The helices and exposed strand edge at this site on BolA, a cell division protein from Gammaproteobacteria, posed a mixed chemical problem. A binder had to cover leucines set among charged lysines while also supplying hydrogen-bond partners to the strand's backbone.

Target sequence: MEIDDVKNLIVRQVPDAEIYVQGEGCNFSVDVISESFSGISKLNRQKKVLSAIKDQLATGEIHAMSVKAFTPEEWKALTLVSIQ

Starting nanobody: QVQLQESGGGLVQAGGSLRLSCAASGRTSDLVVMGWFRQAPGKEREFVAAIELLVDVPKYVDSVKGRFTISRDNSKNTVYLEMNSLKPEDTAVYYCGATTDVGQVSFDEWSFDYWGQGTQVTVSS

Predicted starting complex, target first:
């Protein structure tokens, strides 16, 4: 499946998200940035993202996925640190 | 830091049924995928079935679809493999495995961090 397909699935569950997808075939890595993750544990953020691609995990269209979920503030902090 | 204990193996005639259990103990809060691999003599270990524990997604190798069912206890520390319509080709040592990388879902064998000691399943013709 294509990167855009993965992005479109995740947007259905997290409509306000900024989403970066890497990968090919059935193996993907995603960074999902949304204010809706504020106050939500890392585990529950992952659960929300994984629920968006549950059918594709079951069919094998997605075989492996790395999920990182951030608030916009957390994302900004990471990118500012790496600029140096 | 996770221990896996298989049970339920044995000898059964073709067409018969068995239920395997895998009980996890220790630091079980980090478990992501639990599942079953099998190894027949002289063959490489192969994927059979696994379940992703966060959103309850099962996956099966094609040769067991419709015959095997993976499920889990609601307490989340035990996974079951219900094996129906067993064939001689299903004869193997069945290993329970688990992954603990919370940031990643993978069904690949090398992603599995913990393994049980195996339980023998023998299907006679």
């Amino acid at each position: 499946m294509e990167i855009d397909d993965v992005k479109n699935l995740i947007v259905r569950q997290v409509p306000d998200a900024e989403i970066y997808v890497q990968g090919e075939g059935c193996n993907f890595s995603v960074d999902v940035i949304s204010e809706s993750f504020s106050g939500i544990s890392k585990l529950n953020r992952q659960k929300k993202v994984l629920s968006a691609i549950k059918d594709q995990l079951a069919t094998g269209e997605i075989h492996a996925m790395s999920v990182k979920a951030f608030t916009p503030e957390e994302w900004k902090a990471l990118t500012l640190v790496s600029i140096q | 830091q996770v221990q896996l204990q298989e049970s339920g193996g044995g000898l059964v005639q073709a067409g018969g049924s068995l239920r395997l259990s895998c009980a996890a103990s220790g630091r079980t809060s980090d478990l992501v995928v639990m599942g079953w691999f099998r190894q027949a003599p002289g063959k490489e270990r192969e994927f059979v079935a696994a379940i992703e524990l966060l959103v309850d997604v099962p996956k099966y190798v094609d040769s067991v679809k419709g015959r095997f069912t993976i499920s889990r206890d609601n307490s989340k520390n035990t996974v079951y493999l219900e094996m129906n319509s067993l064939k001689p080709e299903d004869t193997a040592v069945y290993y329970c495995g688990a992954t603990t990388d919370v940031g990643q879902v993978s069904f690949d064998e090398w992603s599995f961090d913990y393994w049980g000691q195996g339980t023998q399943v023998t299907v006679s013709s």

Numbering is sequential along each chain, not by an antibody scheme. At the start, the binder's CDR2 loop lay against the helical surface, while CDR3 paired with target Met65 and Val67. All structures and outcomes here were computed, and none was measured in an experiment.

## Trial 1: two polar residues

The mutations p.Asp56Ser/p.Ser106Ile replaced binder residues that only grazed the target, Asp56 at Lys54 and Ser106 at His63 and Ala64. Predicted affinity decreased, so the starting design was kept. The variant could not be placed reliably, leaving the cause unclear.

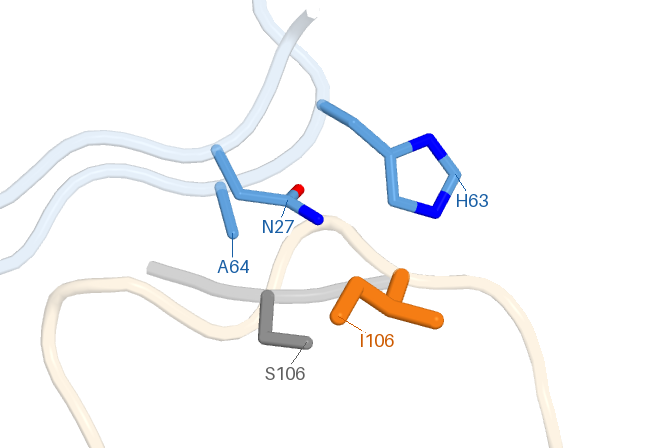
The p.Ser106Ile mutation is shown with the old side chain in gray, the new in orange, and target Asn27, His63 and Ala64 in blue. Here and below, any dashes link polar atoms that lie close in one sampled model; the discussion ignores those that don't recur across predictions.

## Trial 2: the CDR2 face

In p.Leu54Lys/p.Val57Tyr, the original leucine had covered target Leu43, Gln46, Lys47 and Leu50, and the valine had met target Lys54, Leu57 and Ala58. The pair decreased predicted affinity and was dropped. No dependable pose emerged, but lysine plausibly suited neither the target's leucines nor its nearby positive charge.

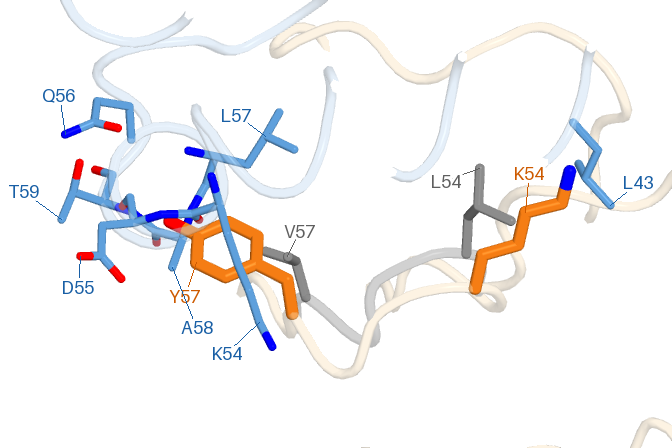
The p.Leu54Lys/p.Val57Tyr variant is overlaid on the earlier pose, with target Leu43, Lys54, Leu57 and Ala58.

## Trial 3: proline and glycine

Before p.Pro58Leu/p.Gly103Tyr, binder Pro58 brushed target Ala58, and binder Gly103 shared a backbone hydrogen bond with target Val67. Predicted affinity increased, making this the best design so far. Both contacts persisted, while binder Val105 gained packing against target Leu57 and binder Leu54 lost it against target Gln46. Replacing proline and glycine may have adjusted the loops' shapes, though neither mutation was tested alone.

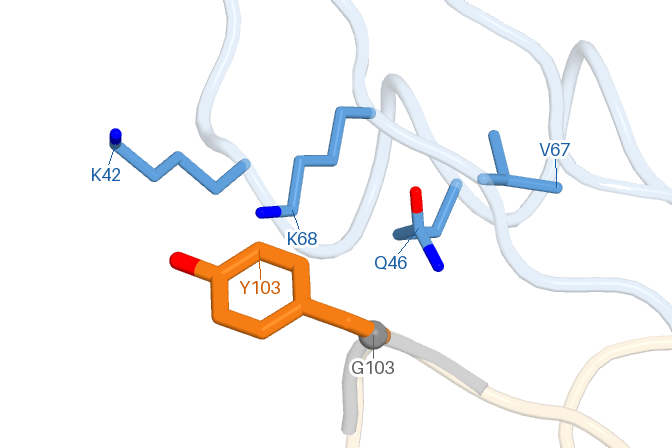
The p.Gly103Tyr mutation appears with target Lys42, Gln46, Val67 and Lys68.

## Trial 4: aliphatic residues in both loops

Next came p.Leu54Gly/p.Val102His/p.Val105Phe. Binder Leu54 had rested on target Leu43 and Leu50, and binder Val102 had made a backbone hydrogen bond to target Gln46. Binder Val105 had contacted target Leu50 and Leu57 while pairing with Met65. A large decrease in predicted affinity ruled the set out. With no trustworthy pose, lost packing at binder position 54 and crowding at 105 remained possible explanations.

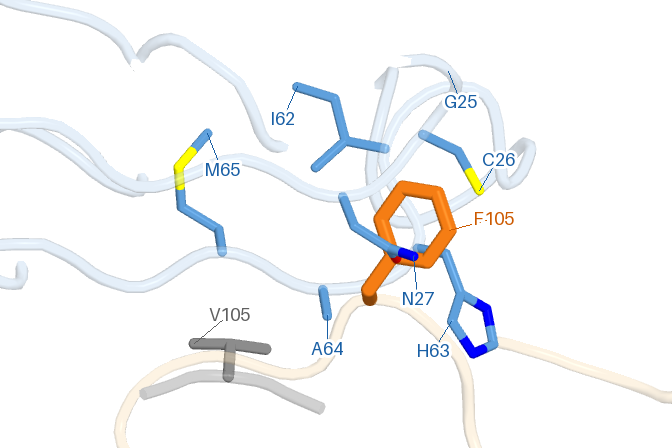
The p.Val105Phe mutation is superimposed on the earlier pose near target His63, Ala64 and Met65.

## Trial 5: ring size at 103

The single mutation p.Tyr103Trp enlarged a binder residue whose backbone bonded to target Val67. Predicted affinity decreased, and tyrosine stayed. Tryptophan preserved that bond, added a backbone hydrogen bond to target Ser66, and lay against Lys42, Val67 and Lys68. These contacts did not explain the loss: touching more of the target was not enough.

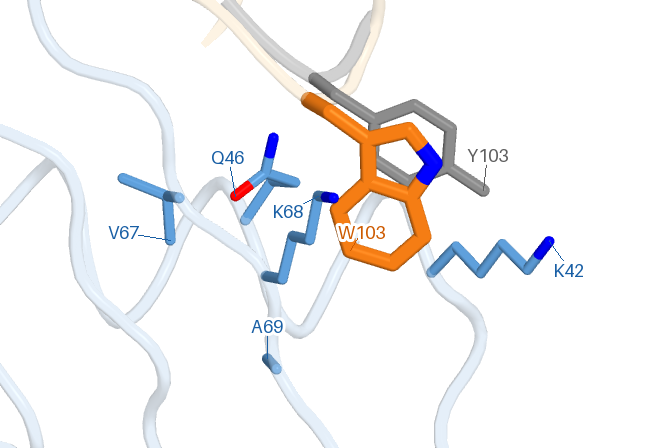
Target Lys42, Gln46, Val67 and Lys68 are drawn with p.Tyr103Trp.

## Trial 6: position 58 and CDR3

The set p.Leu58Phe/p.Val105Leu/p.Ser106Val/p.Asp108Gln altered binder Val105, seated on target Leu50 and Leu57, and binder Asp108, hydrogen-bonded to target His63. Binder Leu58 had skimmed target Ala58, as binder Ser106 had target His63 and Ala64. Predicted affinity decreased sharply, and none was retained. The binding geometry was uncertain, but leucine may have fitted poorly at 105, or glutamine may have weakened the histidine contact.

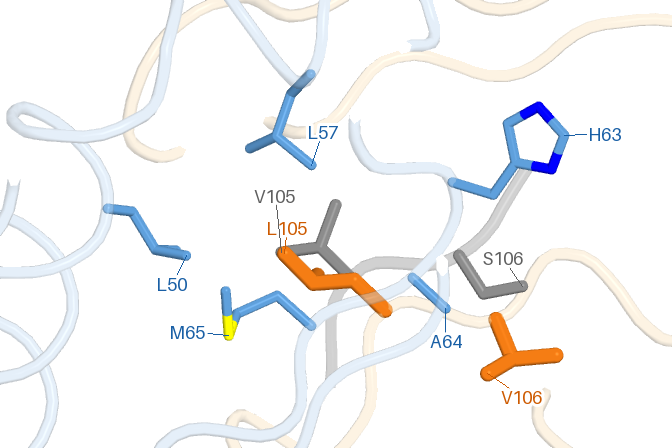
The p.Val105Leu/p.Ser106Val mutations appear beside target Leu50, Leu57, His63 and Met65.

## Trial 7: side-chain length at 102

With p.Val102Leu, the binder lengthened a residue that had offered only a backbone hydrogen bond to target Gln46. This increased predicted affinity and was carried forward. Leucine kept the bond and also nestled against target Lys42, Leu43 and Gln46. Its extra reach probably buried more nonpolar surface, which even lysine and glutamine offer along their carbon stems.

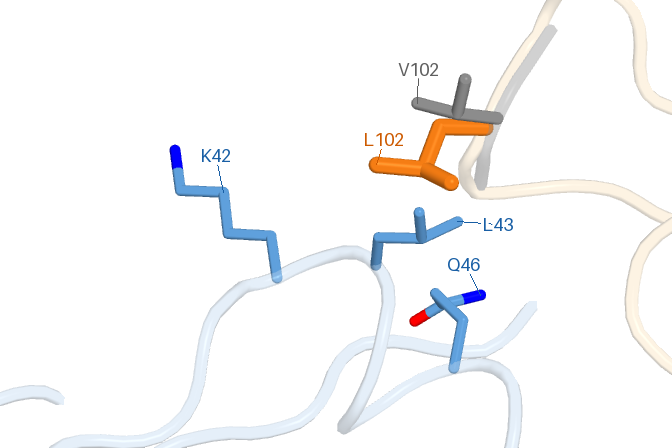
The p.Val102Leu mutation is shown with target Lys42, Leu43 and Gln46.

## Trial 8: a hydroxyl in CDR1

The mutation p.Val32Thr changed a binder residue with no lasting target contact. Predicted affinity decreased relative to the best design so far, so valine remained. Threonine made no lasting contact either, but binder Val55 lost its packing against target Lys54, suggesting an indirect effect on CDR2.

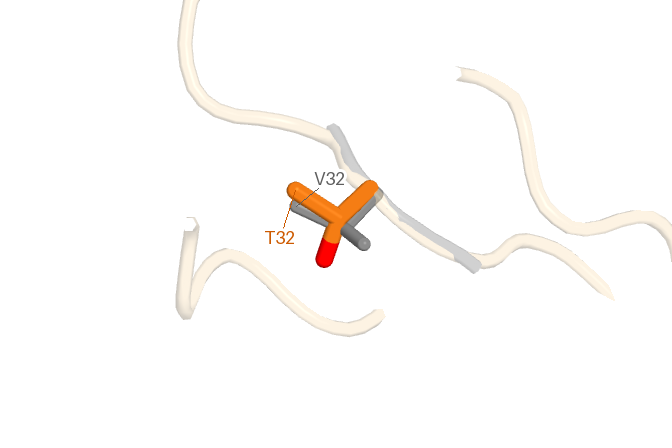
The p.Val32Thr mutation is shown with no target residue close enough to draw.

## Trial 9: positions 57, 104 and 110

In p.Val57Ile/p.Gln104Tyr/p.Trp110Pro, the valine had leaned on target Lys54, Leu57 and Ala58, the glutamine had grazed target Met65 and Ser66, and the tryptophan had lacked a stable contact. An increase in predicted affinity brought all three into the design. Binder Ile57 kept the same partners, Pro110 remained unengaged, and Tyr104 settled against target Ala64, Met65 and Ser66. Binder Lys59 lost its hydrogen bond to target His63. Better coverage of the strand may have helped, but no mutation's contribution was isolated.

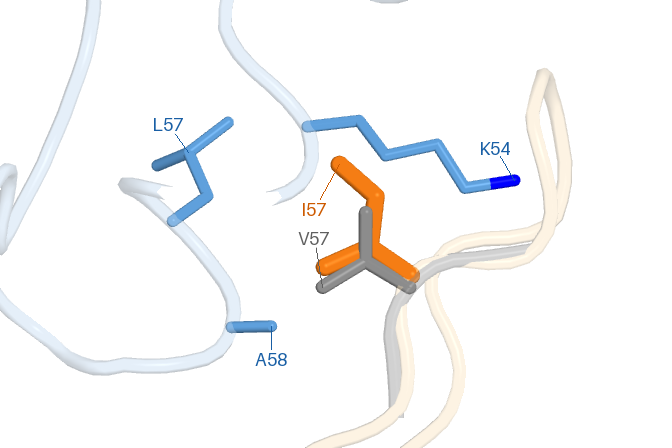
Target Lys54, Leu57 and Ala58 accompany p.Val57Ile.

## Trial 10: position 59 and CDR3

The mutations p.Lys59Trp/p.Tyr103Asn/p.Val105Leu/p.Asp108Asn replaced both strand-pairing binder residues: Tyr103, by then also against target Gln46, and Val105. Binder Lys59 had lightly touched target Leu57, Ala58, Gly60 and His63, and binder Asp108 had bonded to that histidine. Predicted affinity decreased greatly, and the set was discarded. No reliable complex emerged. As in trial 6, leucine at 105 coincided with loss of the charge at 108, so their effects could not be separated.

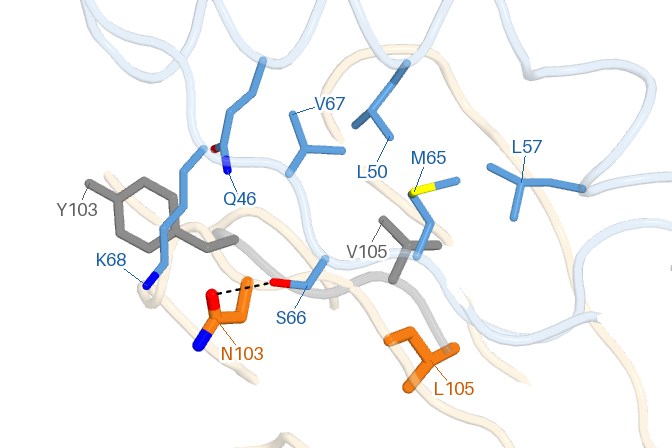
The p.Tyr103Asn/p.Val105Leu mutations appear with target Gln46, Leu50, Leu57, Met65 and Val67.

## Trial 11: CDR1 and position 113

None of the binder residues changed by p.Ser29Gly/p.Leu31Ile/p.Val33Ile/p.Asp113Glu had consistently touched the target. Predicted affinity increased, and the variant became the best design so far. The replacements also stayed out of steady contact, although binder Val55 gained packing against target Ser51. A subtle repositioning of the loops was plausible, but no single mutation could be credited.

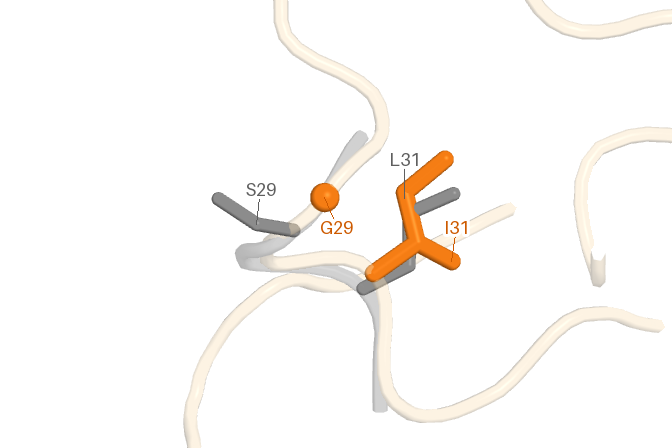
The p.Ser29Gly/p.Leu31Ile mutations are shown without target residues, none being near enough.

## Trial 12: a glutamate and two tyrosines

Before p.Glu52Ser/p.Tyr103Trp/p.Tyr104Phe, binder Glu52 just reached target Leu50, binder Tyr103 engaged target Gln46 and Val67, and binder Tyr104 covered target Ala64 through Ser66. The result was a large decrease in predicted affinity, and the mutations were rejected. Serine made no stable contact, while the new rings kept their predecessors' partners and tryptophan added target Lys42. Such small differences did not explain the drop, though tryptophan had also been unfavorable alone.

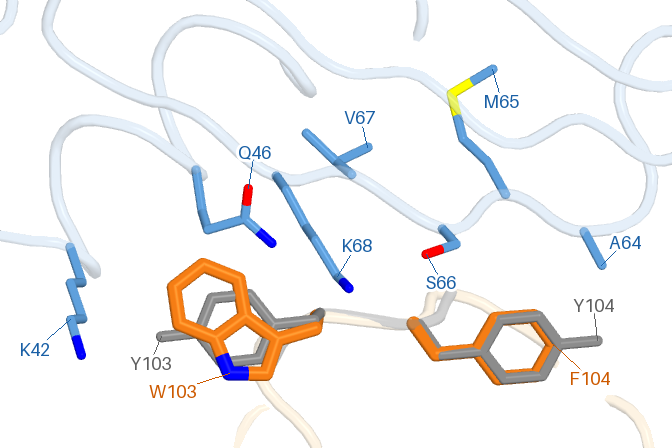
The p.Tyr103Trp/p.Tyr104Phe mutations are drawn with target Lys42, Gln46 and Ala64 through Lys68.

## Trial 13: two charged residues

The pair p.Lys59Trp/p.Asp108His replaced a binder lysine that skirted target Leu57 through Gly60 and the aspartate bonded to target His63. Predicted affinity decreased steeply, so both were restored. The pose was unresolved. Histidine may have been a poor substitute for the hydrogen-accepting carboxylate, or tryptophan too bulky.

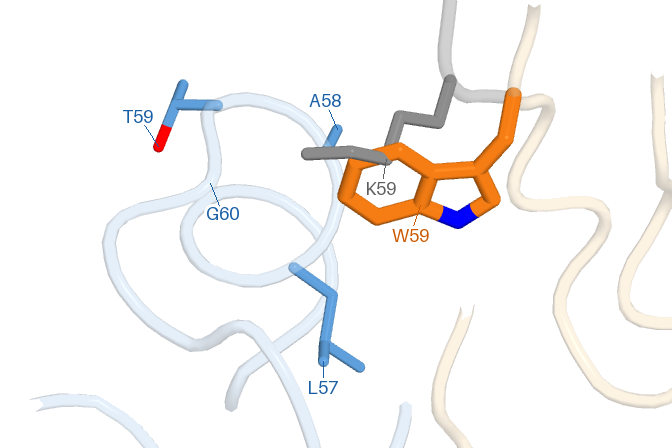
Target Leu57, Ala58, Thr59 and Gly60 are shown with p.Lys59Trp.

## Trial 14: an aspartate and three rings

In p.Asp56Glu/p.Tyr103Trp/p.Tyr104Phe/p.Phe107Pro, the binder's strand-facing tyrosines changed along with Asp56 and Phe107, which had brushed target Lys54 and Leu57, respectively. The combination greatly decreased predicted affinity and was set aside. No convincing pose was found. The ring substitutions shared with trial 12 may have contributed, as may proline's restriction of the backbone.

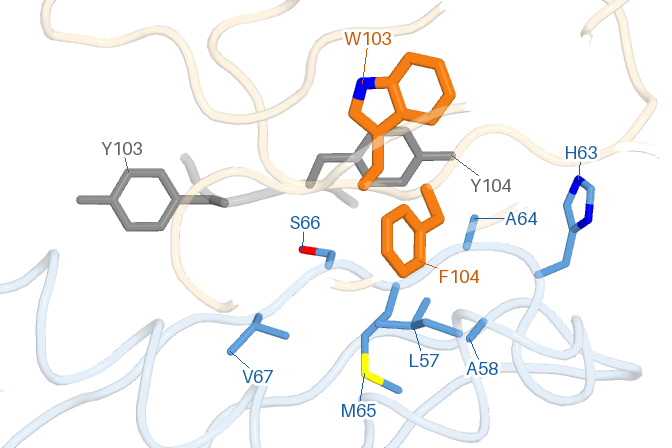
The p.Tyr103Trp/p.Tyr104Phe mutations are overlaid on the earlier pose beside target His63 through Val67.

## Trial 15: positions 55, 103 and 105

The set p.Val55His/p.Tyr103Trp/p.Val105Met altered the binder residues paired with target Val67 and Met65, plus binder Val55, which had covered target Lys47, Leu50 and Ser51 and made a backbone hydrogen bond to Lys54. Predicted affinity decreased markedly, and nothing was carried forward. Larger side chains may have crowded the interface, though no dependable structure showed this.

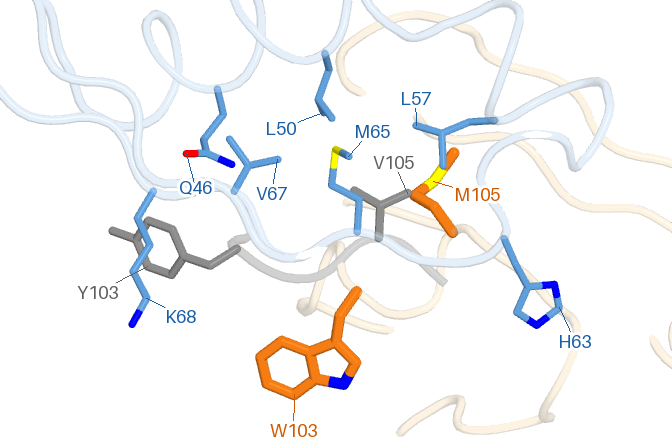
The p.Tyr103Trp/p.Val105Met mutations are placed on the earlier pose with target Gln46, Leu50, Leu57, Met65 and Val67.

## Trial 16: position 105 alone

The mutation p.Val105Trp replaced the binder valine that sat against target Leu50 and Leu57 and paired with Met65. Predicted affinity decreased sharply, so valine was kept. The variant could not be positioned with confidence. The indole probably needed more room than was available where the two backbones met.

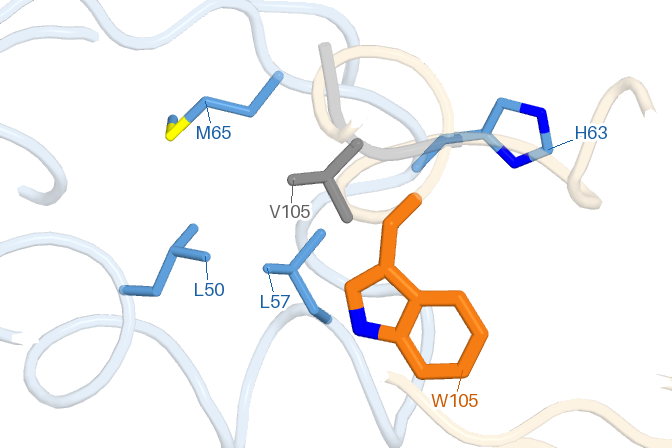
The p.Val105Trp mutation is superimposed on the earlier pose with target Leu50, Leu57, His63 and Met65.

## The resulting design

The overall best design came from trial 11 and accumulated the mutations of trials 3, 7, 9 and 11. Its predicted affinity had increased greatly over the start, and its interface was modelled with confidence.

Final sequence: QVQLQESGGGLVQAGGSLRLSCAASGRTGDIVIMGWFRQAPGKEREFVAAIELLVDILKYVDSVKGRFTISRDNSKNTVYLEMNSLKPEDTAVYYCGATTDLYYVSFDEPSFEYWGQGTQVTVSS

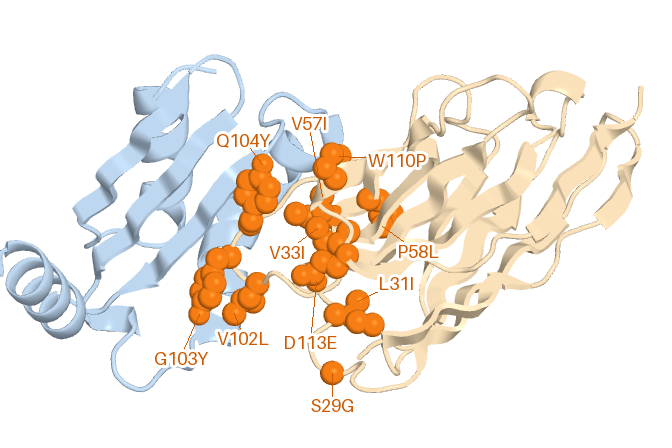
The final complex shows the target in pale blue and the binder in pale orange, with side chains that differ from the start as orange spheres.

The predictions favored aliphatic side chains over the target's helices, supplied by binder Leu54, Val55, Ile57 and Leu102. Of the accepted mutations, only leucine at 102 was shown to help on its own. Along the strand, they favored backbone pairing from binder Tyr103 and Val105 to target Val67 and Met65, with binder Tyr104 covering the strand and the Asp108 carboxylate retained beside target His63.

The clearest things to avoid, each predicted to be unfavorable alone, were tryptophan at binder position 103 or 105 and threonine at 32. Every variant that enlarged binder Val105 or replaced Leu54 or Asp108 also lost predicted affinity, although nearly all carried other mutations. Overall, the predictions favored a compact valine at 105, an intact strand pairing, and moderately sized nonpolar side chains across the helices.